The starting design was an 85-residue helical minibinder that laid a long loop along a strand of its target, the disintegrin domain of the Caenorhabditis elegans metalloproteinase GON-1. Each effect reported here rests on a computed assessment of a predicted structure, not on measurement.

Target sequence: FVRDEPGKKYDAHQQCKFVFGPASELCPYMPTCRRLWCATFYGSQMGCRTQHMPWADGTPCDESRSMFCHHGACVRLAPESLTKI

Starting binder sequence: GLSIEEVSEEDIIDFLRENGLEGIEDYVKKKGVTAREYLSLLLKDESEYEKKEDTELFKKIFLSDEPFPIPSPEQRRALKEFLGL

Backbone model:
């Protein structure tokens, strides 16, 4: 299940393009995972918007690509790992 | 510098106008919130994200169906310096 997550194929920038069109990209400095914040125009300046959807599961949420989005949260470990002691 | 709680709303609005951020002034007037309230939420570090997402103010400002204006990286730095953040 985890190995076929869509966020492994499409990063957050690409997810914005799917939702709002090819000119859209990820908003700068907005939080990760919980909501997909996508850039747009607000008059002549940059704007930001969302359809209130989380980032796709499996999307990297840090630069080292050691953390991934899972159900709207940026986590390090696969859920199966967390259920075992 | 002064902290964001010590800067007058009038001075914040003047700063926005002087720095090409009239879109923020227009947006906060439309939403019926202060520039201080908007910028306090917009410029907070991600580590405080939980606190701001649970507020009715955050929902009013960021979770509506319309885009909201954001500063450029340069404008963001200038705002943070002006507000002591």
């Amino acid at each position: 299940f985890v190995r076929d997550e869509p966020g492994k194929k499409y990063d957050a920038h690409q997810q914005c393009k799917f939702v709002f069109g090819p000119a859209s990209e990820l908003c700068p400095y907005m939080p990760t995972c919980r909501r997909l914040w996508c850039a747009t125009f607000y008059g002549s300046q940059m704007g930001c918007r969302t359809q209130h959807m989380p980032w796709a599961d499996g999307t990297p949420c840090d630069e080292s690509r050691s953390m991934f989005c899972h159900h709207g949260a940026c986590v390090r470990l696969a859920p199966e790992s967390l259920t075992k002691i | 510098g002064l902290s964001i709680e010590e800067v007058s709303e009038e001075d914040i609005i003047d700063f926005l106008r002087e720095n090409g951020l009239e879109g923020i002034e227009d947006y906060v007037k439309k939403k019926g919130v202060t520039a201080r309230e908007y910028l306090s939420l917009l410029l907070k570090d991600e580590s405080e994200y939980e606190k701001k997402e649970d507020t009715e103010l955050f929902k009013k400002i960021f979770l509506s169906d319309e885009p909201f204006p954001i500063p450029s990286p340069e404008q963001r730095r200038a705002l943070k310096e002006f507000l002591g953040l």

In the binder's loop, Phe68 and Ile70 made backbone hydrogen bonds with target Cys48 and Met46, respectively. Phe68 also lay against target Met30 and Trp37, and Ile70 against target Pro28 and Tyr29. From the flanking helices, binder Glu53 formed salt bridges with target Arg34 and Arg35, while binder Arg76 rested on target Tyr29. Each mutant was compared with its parent, the best design up to that point. Residues belong to the binder unless marked as the target's.

The first mutant changed Lys29 to Arg and Pro67 to Thr. Lys29 had no lasting target contact, while Pro67, in the loop, touched target Thr40 and Arg49. Following these substitutions, the target was predicted to be bound better, and both were kept. Thr67 lay against target Thr40, Tyr42 and Gly47, whereas Arg29 found no partner. A more adaptable loop may have fitted the strand better, although neither change was tested alone.

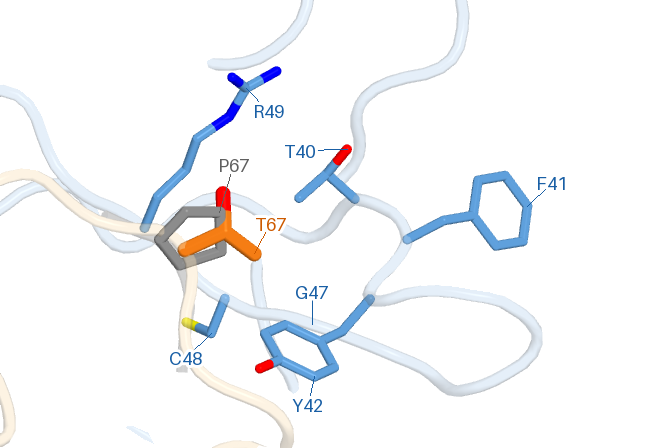
Pro67 to Thr near target Thr40, Tyr42, Gly47 and Arg49, with the old side chain gray, the new one orange and target residues blue. Only one of the repeated predictions is pictured each time, with dashes for its possible hydrogen bonds; a bond that most other predictions lack is treated as absent in the text.

Glu50, in helix 4, only grazed target Arg34 and was changed to Ala. Relative to the parent, this mutant was expected to bind worse, and it was dropped. Ala50 made no consistent contact. Among several shifts elsewhere, Glu46 gained a hydrogen bond to target Thr32, but Gly23 and Tyr27 let go of target Gln45 and Tyr42, suggesting an indirect effect.

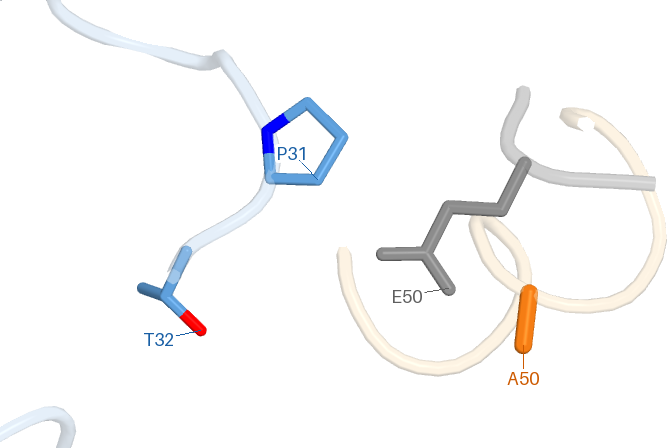
Glu50 to Ala, with target Pro31 and Thr32.

Gly23 to Ile was combined with Pro69 to Tyr. The backbone of Gly23, in helix 2, hydrogen-bonded to target Gln45, and Pro69, in the loop, touched target Tyr42. The mutant's predicted affinity sank far below the parent's, and it was discarded. No reliable placement on the target emerged, so crowding by the larger side chains was only a possibility.

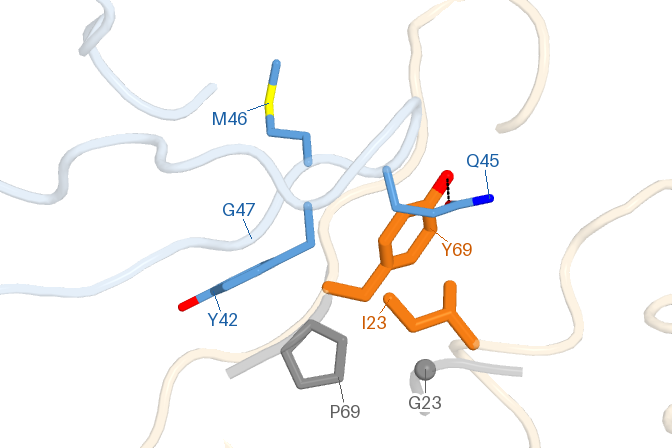
Pro69 to Tyr and Gly23 to Ile, with target Tyr42, Gln45, Met46 and Gly47.

Gly23, with its backbone bond to target Gln45, was next changed to Ala alone. In the model, this mutant seemed to bind about as strongly as the parent, which was retained. Ala23 nestled against target Tyr42 and Gln45, and Gln75 gained a hydrogen bond to the latter. These contacts may have offset the loss of the original bond.

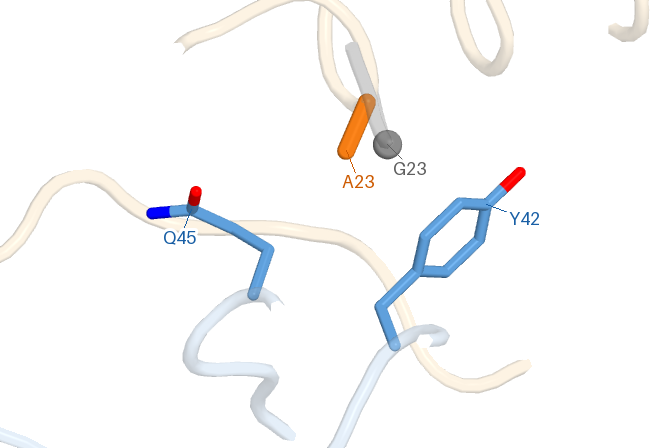
Gly23 to Ala, with target Tyr42 and Gln45.

Tyr49, which leaned from helix 4 onto target Met30 and Pro31, was changed to Lys. With this substitution, the binder ended up with better predicted binding, and the mutant became the parent. Lys49 kept both contacts, added target Tyr29 and hydrogen-bonded to that residue's backbone. Nearby, Asp54 gained a salt bridge with target Arg34. Lysine probably suited the site because its flexible hydrocarbon stem could pack while its amino group reached a backbone carbonyl.

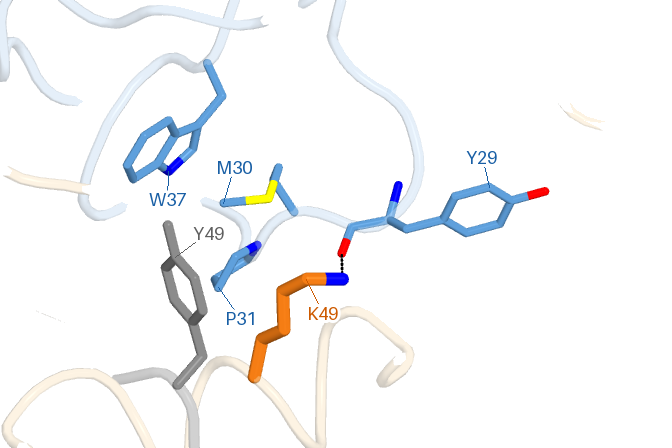
Tyr49 to Lys, with target Tyr29, Met30, Pro31 and Trp37.

Phe62 to Tyr was paired with Pro69 to Val. Phe62, in helix 5, contacted target Met30 and Trp37, and Pro69 now lay on target Gln45. The computed outcome was a greatly destabilized complex, and the parent stood. The mutant could not be positioned with confidence. A hydroxyl in a nonpolar patch or a loosened loop could have been responsible.

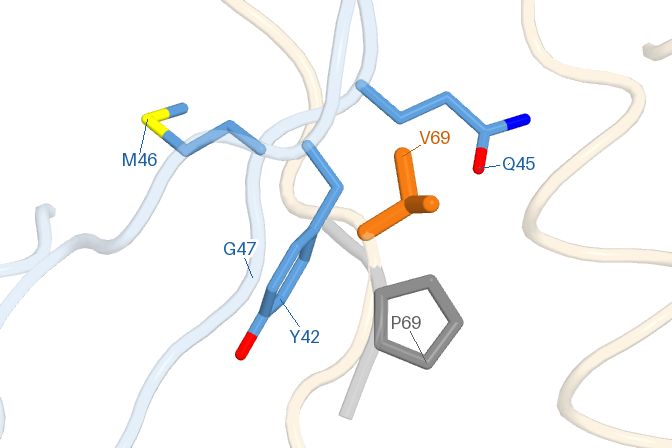
Pro69 to Val, with target Tyr42, Gln45, Met46 and Gly47.

Another mutant changed Asp26 to Gly and Phe68 to Asp. Asp26, in helix 2, had no regular partner, whereas Phe68 sat against target Met30, Trp37 and Cys48. After these changes, the target was predicted to be bound far more weakly, and neither was kept. No dependable binding arrangement was found. A carboxylate would plausibly suit that hydrophobic patch poorly, though glycine might also have weakened the helix.

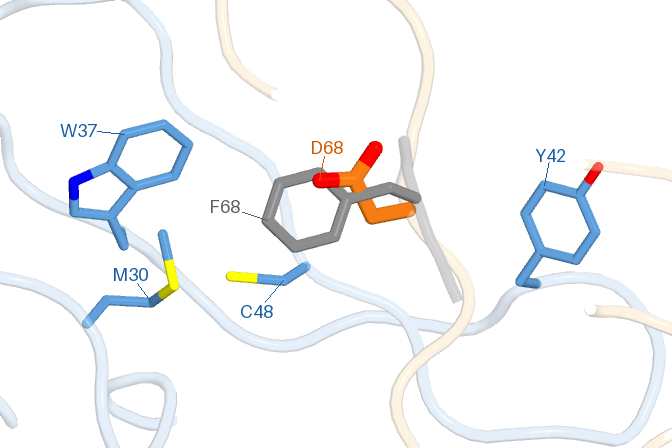
Phe68 to Asp, with the mutant laid onto the parent's pose beside target Met30, Trp37, Tyr42 and Cys48.

Glu66 to Tyr came with Arg76 to Gln. Glu66, in the loop, only brushed target Cys48, and Arg76, in helix 6, rested on target Tyr29. Compared with the parent, the mutant was expected to bind far worse and was set aside. Its position on the target was uncertain, so contacts could not show which substitution mattered.

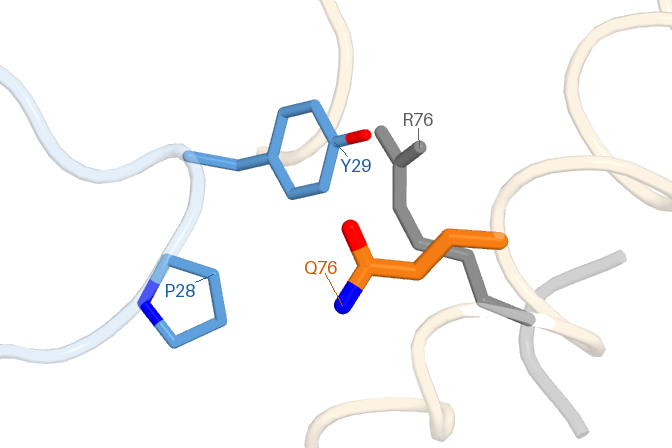
Arg76 to Gln, with target Pro28 and Tyr29.

Glu46, in a loop skirting target Tyr29, Met30 and Pro31, was changed to Ile. The mutant's modelled affinity fell far below the parent's, and it was rejected. Ile46 settled on target Tyr29 and the binder shifted. Asp65 gained salt bridges with target Arg34 and Arg35, but Lys49 lost its hydrogen bond, and Glu50 and Glu53 left target Pro31. The new hydrophobic contact apparently came at the expense of the seating of helix 4.

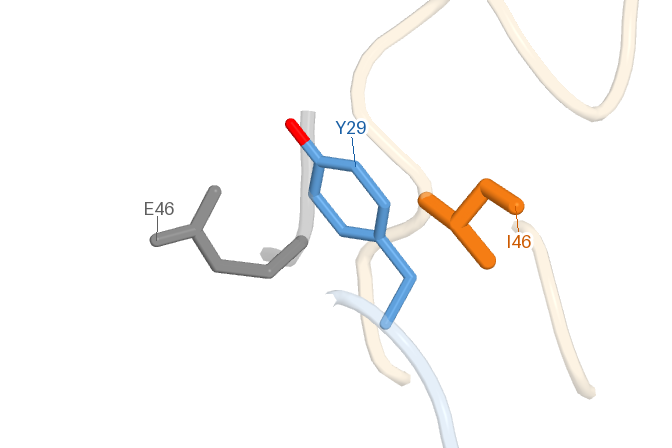
Glu46 to Ile beside target Tyr29, with the parent laid onto the mutant's pose.

Glu50 to Tyr was joined by Phe68 to Ala. In this parent, Glu50 touched target Pro31, while Phe68 covered target Met30 and Trp37. The prediction suggested much weaker binding, so the parent stayed. No trustworthy structure of the complex resulted. Removing the phenyl ring may have left the patch unfilled, but the tyrosine could also have contributed.

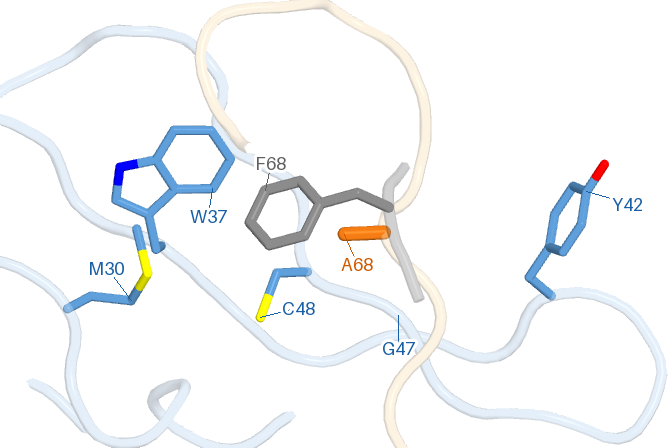
Phe68 to Ala, with target Met30, Trp37 and Cys48.

Within the long loop, Thr67 was changed to Tyr and Ile70 to Val. Thr67 contacted target Tyr42, Gly47 and Cys48, and Ile70 lay against target Pro28, Met46 and Cys48. As for this pair, predicted binding ended up about as before, and the parent was retained. Tyr67 met target Gly47 and Arg49, while Val70 preserved the backbone bonds to target Gln45 and Met46. Valine, beta-branched like isoleucine, probably supported the same extended backbone.

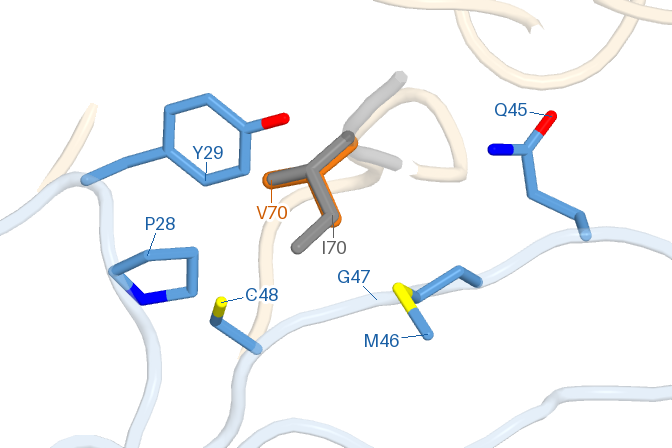
Ile70 to Val, with target Pro28, Tyr29, Gln45, Met46 and Cys48.

Lys49 to Thr was combined with Asp65 to Pro. Lys49 hydrogen-bonded to the backbone of target Tyr29, and Asp65, in the loop, to target His52. The result was a much less stable complex in the model, and the pair was dropped. Thr49 touched only target Pro31, and Pro65 had no steady partner. Threonine was probably too short to replace lysine, although either lost bond could have mattered.

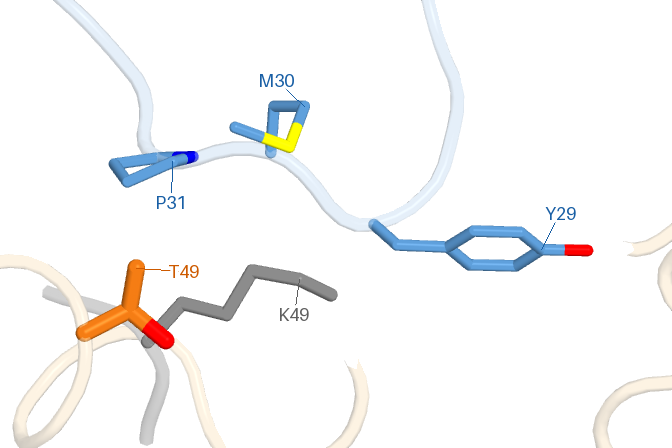
Lys49 to Thr, with target Tyr29, Met30 and Pro31.

Pro69, resting on target Gln45, was then changed to Phe alone. Following this substitution, the target was expected to be held far less well, and proline stayed. Phe69 still touched target Gln45, but neighbouring Ile70 lost its backbone bond to that residue. Proline's constrained ring likely shaped the loop for pairing, which would also fit the earlier mutants carrying Tyr or Val here.

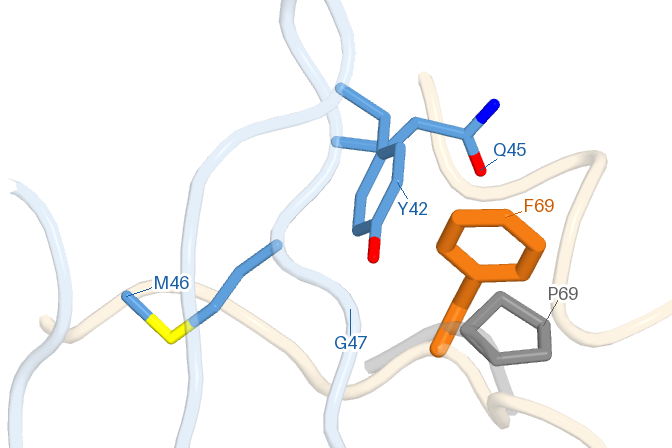
Pro69 to Phe, with target Tyr42, Gln45, Met46 and Gly47.

Gly23 to Ala returned together with Arg76 to Asp. Gly23 now scarcely reached target Gln45, and Arg76 lay on target Tyr29. Relative to the parent, the mutant was predicted to bind better, and both substitutions were carried forward. Ala23 pressed against target Gln45, while Asp76 kept the contact with target Tyr29 and added a hydrogen bond to it. Because Ala23 alone had been neutral, albeit in an earlier parent, the hydrogen-bond-accepting aspartate was the likelier source of the gain.

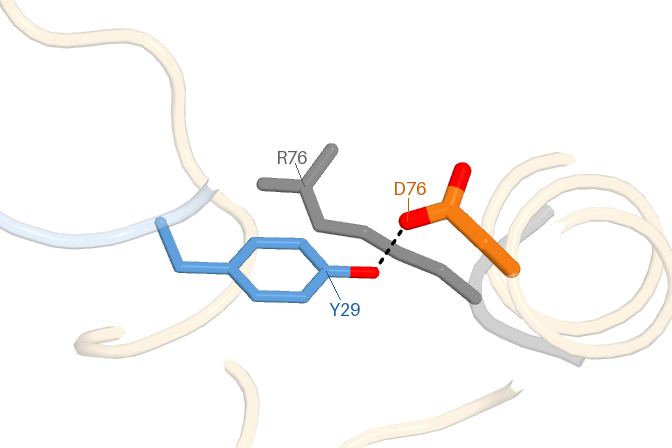
Arg76 to Asp, with target Tyr29.

Phe58 to Tyr was paired with Phe68 to Val. Both rings, one from helix 5 and one from the loop, lay on target Met30 and Trp37. The mutant's computed affinity dropped below the parent's, and it was not kept. Tyr58 only skimmed the patch, and Val68 retained target Trp37 and the backbone bond with target Cys48 but lost target Met30. Thinner hydrophobic coverage from either position was the likely cost.

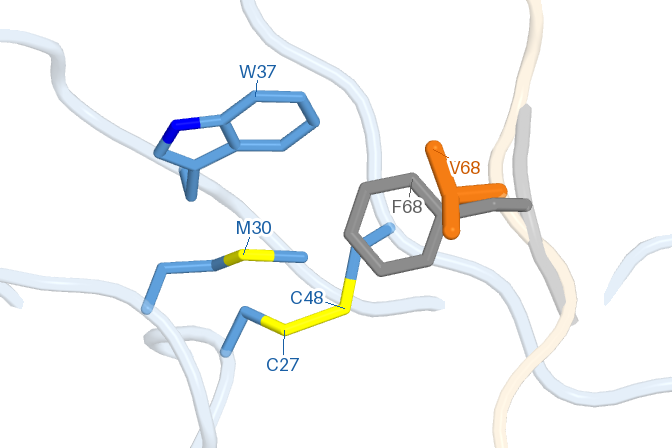
Phe68 to Val, with target Cys27, Met30, Trp37 and Cys48.

Thr67 to Ile came with Phe68 to Pro. Thr67 ran along target Tyr42, Gly47 and Cys48, and Phe68 covered target Met30 and Trp37. In the prediction, this mutant appeared to bind far less strongly than the parent, and it was discarded. Ile67 still met the strand, but Pro68 kept only a backbone bond with target Cys48, and Asp65 lost its bond to target His52. Backbone pairing seemed insufficient without the aromatic packing, although the substitutions were not separated.

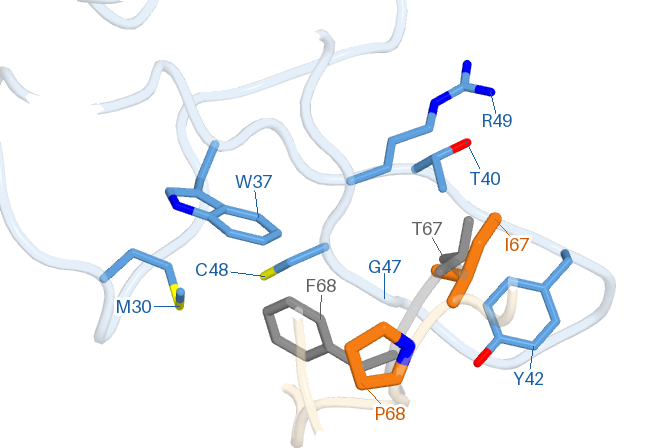
Phe68 to Pro and Thr67 to Ile, with target Met30, Trp37, Tyr42, Gly47 and Cys48.

Glu53, which reached from helix 4 to form salt bridges with target Arg34 and Arg35, was changed to Tyr. Here the binder ended up with weaker predicted binding, and glutamate was retained. Tyr53 still touched target Pro31 and Arg34 and gained a hydrogen bond to target Trp37, but both bridges vanished and Phe62 left target Met30 and Trp37. A new bridge from Glu50 to target Arg34 apparently did not compensate.

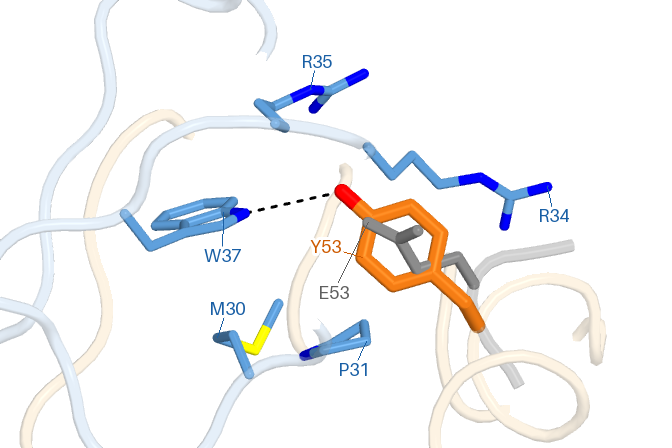
Glu53 to Tyr, with target Pro31, Arg34, Arg35 and Trp37.

The best design overall carried Gly23 to Ala, Lys29 to Arg, Tyr49 to Lys, Pro67 to Thr and Arg76 to Asp. It was predicted to bind far better than the starting design, with a confidently modelled interface.

Final binder sequence: GLSIEEVSEEDIIDFLRENGLEAIEDYVRKKGVTAREYLSLLLKDESEKEKKEDTELFKKIFLSDETFPIPSPEQDRALKEFLGL

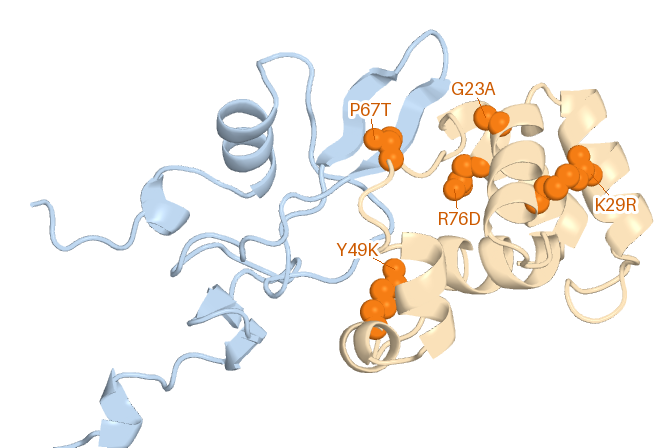
The whole final complex, with the target pale blue, the binder pale orange and side chains that differ from the start shown as orange spheres.

Against this target, the predictions favored a loop that paired its backbone with target Met46 and Cys48, with phenylalanine at binder position 68, proline at 69 and a beta-branched hydrophobic residue at 70. Phe58 and Phe62 joined Phe68 in covering target Met30 and Trp37. Position 67 was more permissive, accepting Thr or Tyr, and position 23 accommodated Gly or Ala.

Around this core, the predictions favored an acidic residue at 53 facing target Arg34 and Arg35, probably aspartate at 76 for target Tyr29, and lysine at 49, although its contacts were not among the steady ones in the final model. They disfavored replacing Pro69, and every mutant that gave up Phe68 fared worse, though each also carried a second substitution. They also argued against nonpolar replacements for Glu46 and Glu50, whose light contacts with the target did not make them safe to change.